# A helical minibinder against Mycobacteriaceae glutaredoxin

The starting design is an 88-residue minibinder that lays two helices against a glutaredoxin from Mycobacteriaceae. All structures and binding outcomes here are computed, and none has been measured.

Target sequence: MITAMLYMQPGCIESVSAAAVLAEHRVPFLTQDVRTSEDAAVEVVDWYRTDRPDDVPATPVVVLLGGEVCFGAMQLHAHLSGLGEMTEAVAA

Starting design: MSAFIKDLEEEVEELVEEMRELAKKYGSKAIKELANELRSEMQEIIDELEASDSEDDEEAKKKAMKKFMRKAHRIKKKVEKEIKKVLS

Structure prediction before any mutation:
Amino acid sequence: MITAMLYMQPGCIESVSAAAVLAEHRVPFLTQDVRTSEDAAVEVVDWYRTDRPDDVPATPVVVLLGGEVCFGAMQLHAHLSGLGEMTEAVAA
Amino acid sequence: MSAFIKDLEEEVEELVEEMRELAKKYGSKAIKELANELRSEMQEIIDELEASDSEDDEEAKKKAMKKFMRKAHRIKKKVEKEIKKVLS
Repeated sequence: MITAMLYMQPGCIESVSAAAVLAEHRVPFLTQDVRTSEDAAVEVVDWYRTDRPDDVPATPVVVLLGGEVCFGAMQLHAHLSGLGEMTEAVAA
Repeated sequence: MSAFIKDLEEEVEELVEEMRELAKKYGSKAIKELANELRSEMQEIIDELEASDSEDDEEAKKKAMKKFMRKAHRIKKKVEKEIKKVLS
């Protein structure tokens, strides 16, 4: 079952890195190309407005079925490896 | 569609169970109520999918997943706020 949405731009190194991280952790995902889908581009902006209203919206964004949102490949890697959970718990 | 719906139902049960465990851990009636809210809202998504006439409608599945993710995110944020209240 698909359990992740990857909002990306094909050919962008950061976006390709996020896809590689998902594959490495064996997370099945559906890609959303923000260059060809206006709905996907709007959704990226919406996720930033919800969680990072002060930041400029950018790809990649990964949303997991359980409701976790990762902004960028580094945050995704940290989350799936468990390092982000430890850091988030302390900072919260 | 029916396999997809079954997989969504399993995910709902896992999320609700996780939240109920958090409610017990932190002694929070508010988190327990959020778990019930999550189950109810996710069941609405599942009921809408079952009411559709297409088991192979990939657009309907994608839309349902997006709704699921948004609702889970919103509820998860509220749970995090409740936990911070208990720990503060």

Binder helix 3 provides most of the interface. Its Met69 rests on the target's strands, while Lys66, His73 and Lys76 reach target Glu43, Asp51 and Glu68, respectively. Helix 1 lies along the target's N-terminus and its Leu65–Gly66 loop. Each step changes the parent sequence, meaning the best design so far, and is compared with it.

## Helix 3 and the adjoining face of helix 1

Step 1. All told, the L8I/K66H variant is predicted to bind the target more weakly. Binder Lys66 forms a salt bridge with target Glu43 and a hydrogen bond with Gln32. The shorter, mostly neutral histidine touches target Glu43 and Trp47 but makes neither bond. Binder Ile8 also loses leucine's contact with target Met1, so either change could be responsible. Neither is kept.

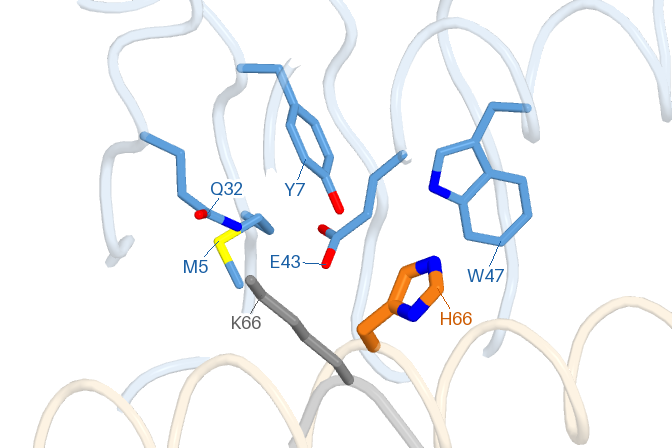
K66H, with the old side chain in gray, the new one in orange, and target Met5, Tyr7, Gln32, Glu43 and Trp47 in blue. Each close-up shows one of several predicted models, with close polar atoms joined by dashes; some don't hold up in repeat predictions, and the text doesn't count them.

Step 2. When introduced into this binder, L8E/F68I/A72F greatly impairs predicted binding. Binder Glu8 trades a nonpolar contact with target Met1 for a hydrogen bond to the backbone of target Ile2. Binder Ile68 only grazes target Leu65, while Phe72 spreads over the Leu65–Gly66 loop. A ring in place of alanine may crowd that loop, though its effect is not isolated. The parent sequence stays.

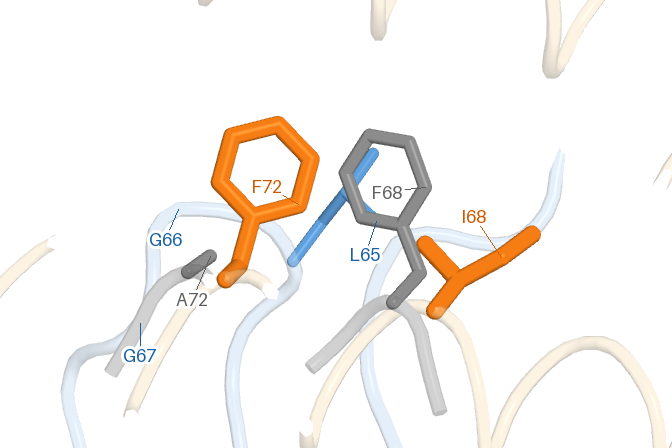
A72F and F68I beside target Leu65, Gly66 and Gly67.

Step 3. The model says K62E/A72L weakens the interface. Binder Glu62 still meets target Leu30 and adds a hydrogen bond to Gln32. Binder Leu72 extends from target Gly66 to Gly67, while binder Leu15 loses touch with Gly66. Glycines let a helix approach closely, so extra bulk here may disturb the fit. Both changes are dropped.

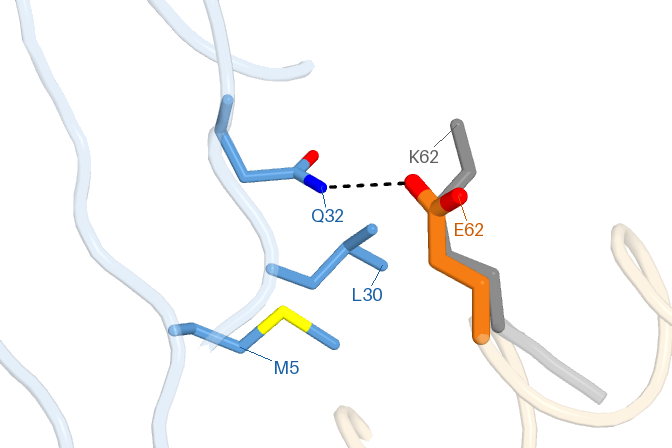
K62E near target Met5, Leu30 and Gln32.

Step 4. Overall, the R70G/K76T variant is expected to bind more weakly. Glycine removes the binder side chain that lies against target Trp47, and it also favors helices poorly. Threonine loses both binder Lys76's salt bridge to target Glu68 and its hydrogen bond to the target's Gly66 backbone, presumably for lack of reach and charge. The parent sequence is retained.

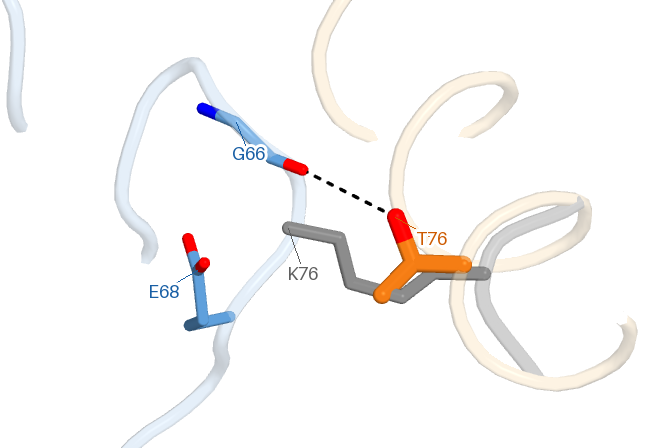
K76T with target Gly66 and Glu68.

Step 5. Introducing L8Y/A72V/H73S sharply impairs computed binding. Binder His73 sits among target Trp47, Gly67 and Val69, hydrogen bonding to Asp51 and the Gly67 backbone. Serine gives up both bonds and the Val69 contact. Binder Tyr8 newly reaches target Leu65 and the Ile2 backbone, and binder Val72 reaches target Gly67, but these additions apparently do not compensate. The variant is discarded.

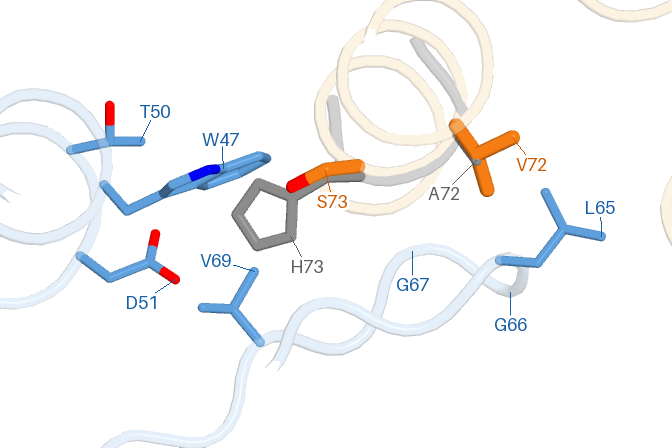
H73S and A72V among target Trp47, Asp51, Gly66, Gly67 and Val69.

Step 6. In the model, K62A/F68Y leaves the interface about as strong as before. Binder Ala62 only brushes target Leu30, and Tyr68 leans on target Leu65 as phenylalanine does. Other contacts shift, with binder Leu15 and Ala72 slipping off target Gly66. The result suggests that the lysine is dispensable and the added hydroxyl tolerated. With no gain, the parent sequence stays.

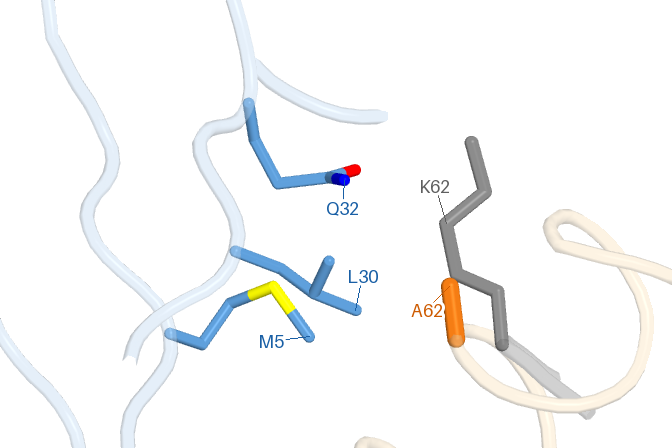
K62A facing target Met5, Leu30 and Gln32.

## The target's strands and the Trp47–Asp51 patch

Step 7. Taken as a whole, the M69G/A72S/H73W variant is predicted to bind far more weakly. Binder Met69 covers target Ala4, Met5, Val63, Leu64 and Leu65, a hydrophobic patch that glycine leaves almost bare. Binder Trp73 keeps histidine's neighbors but loses its hydrogen bonds, while Ser72 gains one to the backbone of target Leu65. Either loss could matter, and nothing is carried forward.

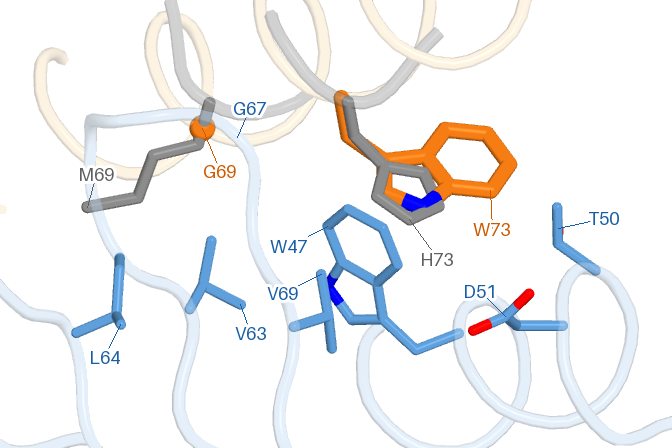
H73W and M69G with target Trp47, Asp51, Val63, Leu64, Gly67 and Val69.

Step 8. In this binder, L15F/H73K severely impairs modelled binding. Binder Phe15 meets target Gly66, as leucine does. Binder Lys73 forms a salt bridge with target Asp51 but no longer touches or hydrogen bonds to Gly67. A charge pair may be a poor substitute for histidine's fit, although the phenylalanine could also contribute. The parent sequence is unchanged.

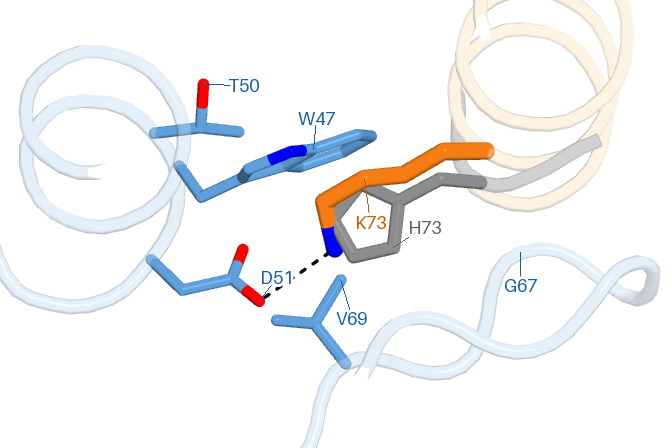
H73K among target Trp47, Thr50, Asp51, Gly67 and Val69.

Step 9. The model says F68L/A72G/H73F greatly weakens the interface. Binder Leu68 maintains contact with target Leu65, but Gly72 merely skims the target loop. Binder Phe73 brings a nonpolar ring up to target Asp51 and cannot form histidine's hydrogen bonds. Their loss is common to every replacement tried at position 73, making it a plausible cause. These changes are dropped.

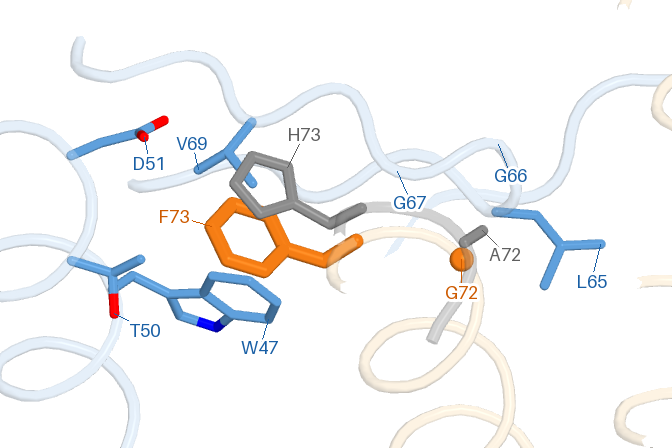
H73F and A72G near target Trp47, Asp51, Leu65, Gly66, Gly67 and Val69.

## Around target Met5 and the Leu65–Glu68 turn

Step 10. All told, the M65I variant is predicted to bind more strongly. Binder Met65 contacts target Ile2, and isoleucine keeps that contact while adding target Met5. The branched, less flexible side chain probably fits this hydrophobic spot more snugly. Because the change is made alone, the gain belongs to it, and M65I enters the parent sequence.

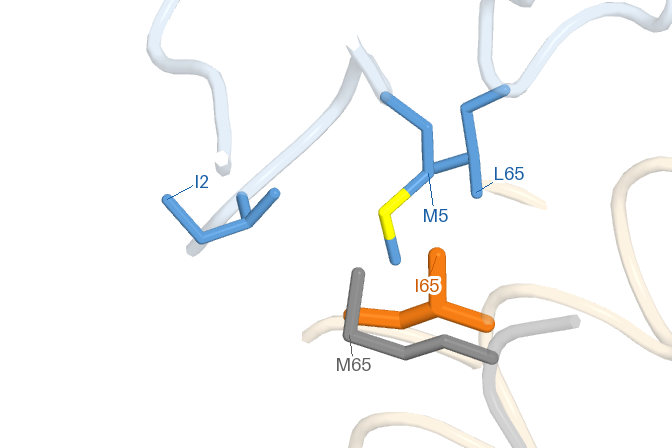
M65I beside target Ile2, Met5 and Leu65.

Step 11. When added to this binder, L15I/K76R improves predicted binding. Binder Ile15 touches target Leu65 as well as Gly66, and nearby binder Glu11 picks up target Thr3. Arginine preserves lysine's salt bridge to target Glu68 and its hydrogen bond to the Gly66 backbone. Fuller coverage of the loop may explain the gain, but arginine could contribute too. Both changes are carried forward.

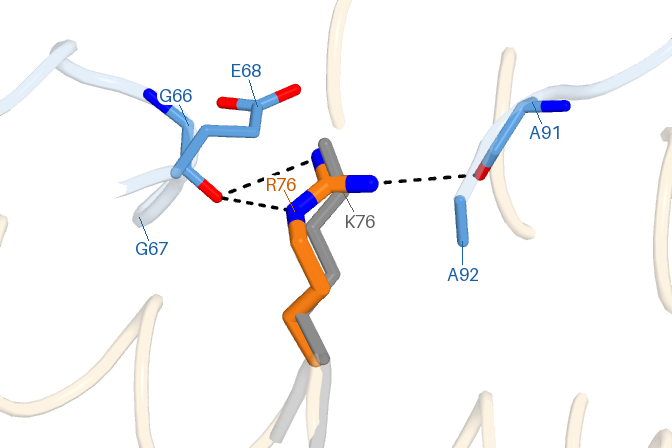
K76R with target Gly66, Gly67 and Glu68.

Step 12. According to the model, M42A/K62V/E80K strengthens the interface. Binder Val62 rests against target Leu30, as lysine does. Binder positions 42, in helix 2, and 80, in helix 3, make no lasting target contact before or after. The contacts do not explain this gain. All three changes join the parent sequence.

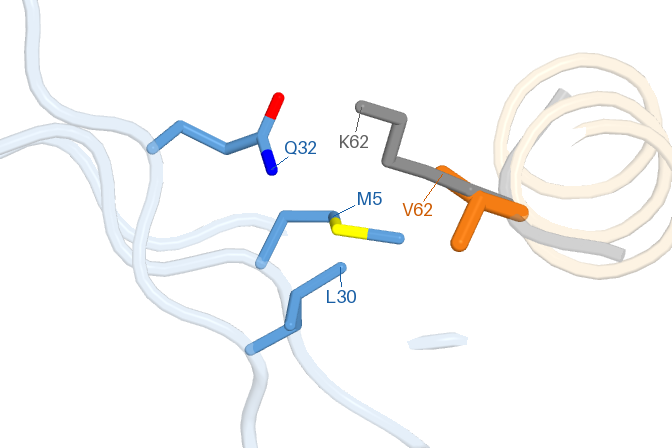
K62V near target Met5, Leu30 and Gln32.

## The target's N-terminus and helical flank

Step 13. Overall, the F4Y/L8N variant is expected to bind much more weakly. Binder Tyr4 reaches target Ile2 and Leu30, whereas phenylalanine only grazes Met1. Binder Asn8 leaves target Met1 for Leu65 and a hydrogen bond to the Ile2 backbone. Meanwhile, binder Glu11 loses target Thr3 and Leu65, and binder Ile65 loses target Met5, suggesting that the helices sit less well. The parent sequence stays.

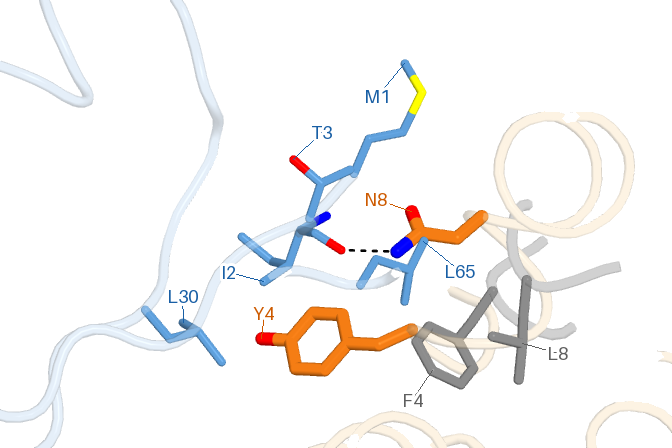
L8N and F4Y with target Met1, Ile2, Thr3, Leu30 and Leu65.

Step 14. Introducing K66P/A72L drastically impairs predicted binding. The binder cannot be placed reliably on the target, so its new contacts are unknown. Proline cannot reproduce binder Lys66's bonds to target Gln32 and Glu43, and it tends to break helices. It is the likelier culprit, though leucine opposite target Gly66 may add to the cost. Neither change is kept.

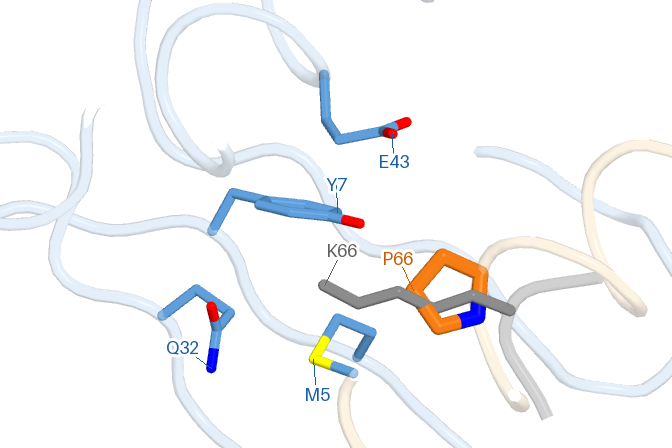
K66P with target Met5, Tyr7, Gln32 and Glu43.

Step 15. The model says L8V/R70Q/K77H weakens the interface. Binder Val8 and Gln70 still touch target Met1 and Trp47, respectively. In the current parent sequence, Lys77 forms a salt bridge with target Asp51, whereas histidine makes no stable contact. Binder Ile65 also loses target Met5. Either loss could contribute, and the variant is set aside.

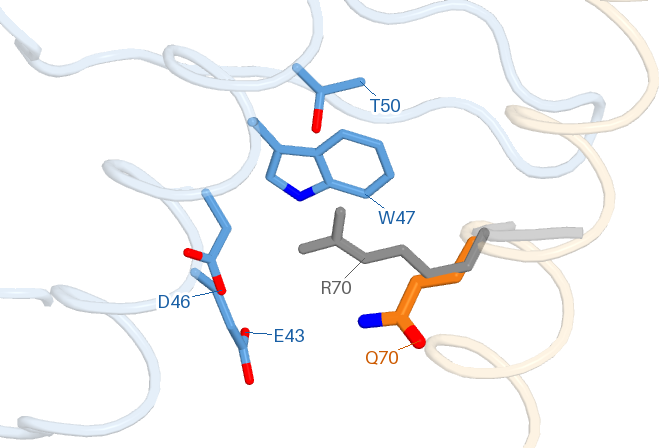
R70Q beside target Glu43, Asp46, Trp47 and Thr50.

Step 16. Taken as a whole, the E11Q/I65W/R76N variant is computed to bind far more weakly. Binder Asn76 hydrogen bonds to target Glu68 but lacks arginine's salt bridge and its bond to the Gly66 backbone. Binder Gln11 loses target Thr3. Binder Trp65 spreads over target Ile2, Thr3, Met5 and Leu65, yet binder Val62 and Ala72 lose their contacts, perhaps because the large ring displaces helix 3. The parent sequence is retained.

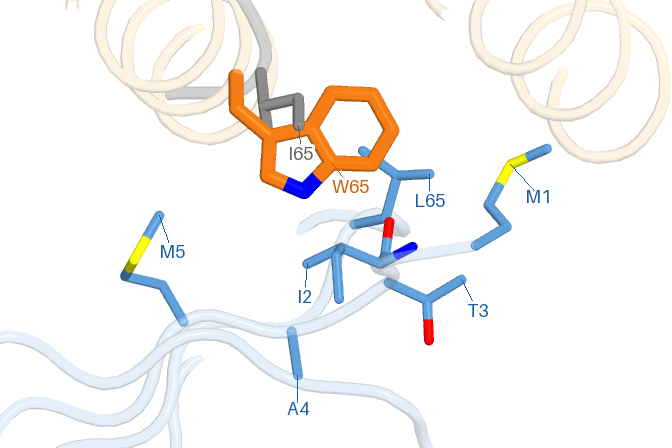
I65W against target Met1, Ile2, Thr3, Ala4, Met5 and Leu65.

Step 17. When introduced into this binder, K77R has essentially no effect on predicted binding. Arginine keeps the salt bridge to target Asp51 and adds a hydrogen bond to the backbone of target Thr50. Either positive side chain seems to serve, and the extra bond may simply replace one with water. The parent sequence keeps lysine.

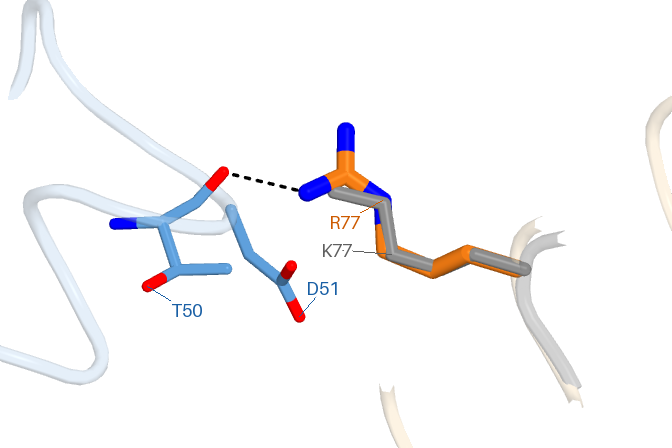
K77R next to target Thr50 and Asp51.

Step 18. In the model, I65V/A72L greatly weakens the interface. Binder Ile65 by now touches target Met1, Ile2 and Met5, and the shorter valine retains only Met5. Binder Leu72 again extends to target Gly67 while helix 1 loses contacts: Glu11 parts from target Met1 and Thr3, and Ile15 from target Leu65. Too little bulk at one position and too much at the other may combine. Both changes are dropped.

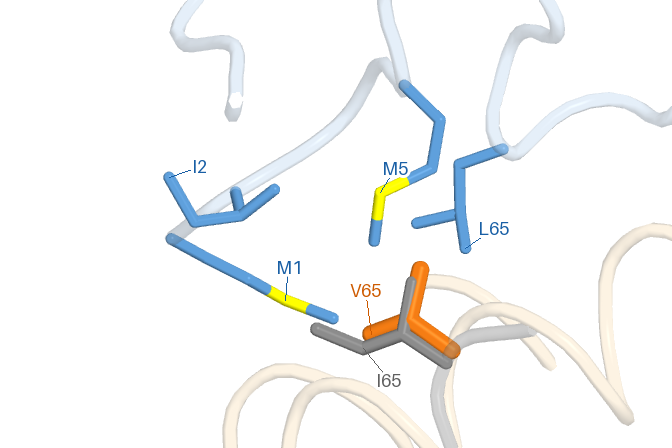
I65V with target Met1, Ile2, Met5 and Leu65.

## The whole interface

The best design is the parent sequence from step 12, carrying L15I/M42A/K62V/M65I/K76R/E80K. It is predicted to bind far more strongly than the starting design, and its interface is modelled with confidence.

Final design: MSAFIKDLEEEVEEIVEEMRELAKKYGSKAIKELANELRSEAQEIIDELEASDSEDDEEAKVKAIKKFMRKAHRIRKKVKKEIKKVLS

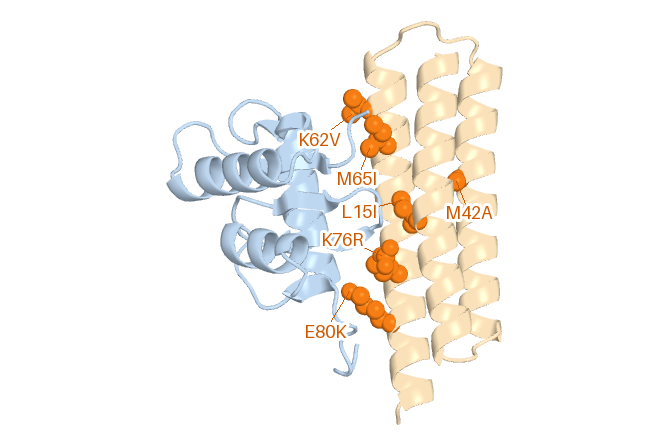
The final complex, with the target in pale blue, the binder in pale orange, and side chains that differ from the start as orange spheres.

The predictions favor a hydrophobic center on binder helix 3. Isoleucine at position 65, against target Met1, Ile2 and Met5, is the only gain traced to a single change, while variants containing valine or tryptophan there fare much worse. Beside it, binder Met69 covers the target's strands, and phenylalanine or tyrosine at 68 meets target Leu65. On helix 1, the favored residues are Leu8 against target Met1 and Ile15 against the target's Leu65–Gly66 loop. Binder position 62 appears more permissive.

Around this center, the predictions favor specific polar partners: binder Lys66 for target Gln32 and Glu43, His73 for target Asp51 and the Gly67 backbone, and long positive side chains at 76 and 77 for target Glu68 and Asp51, respectively. Binder Arg70 stays against target Trp47.

They argue against replacing binder Leu8, Ala72 or His73, putting glycine or proline into helix 3, or giving up the salt bridges. These cautions are inferred from changes made in combination. Several variants gain contacts yet lose predicted affinity, so any new contact should be weighed against those it displaces.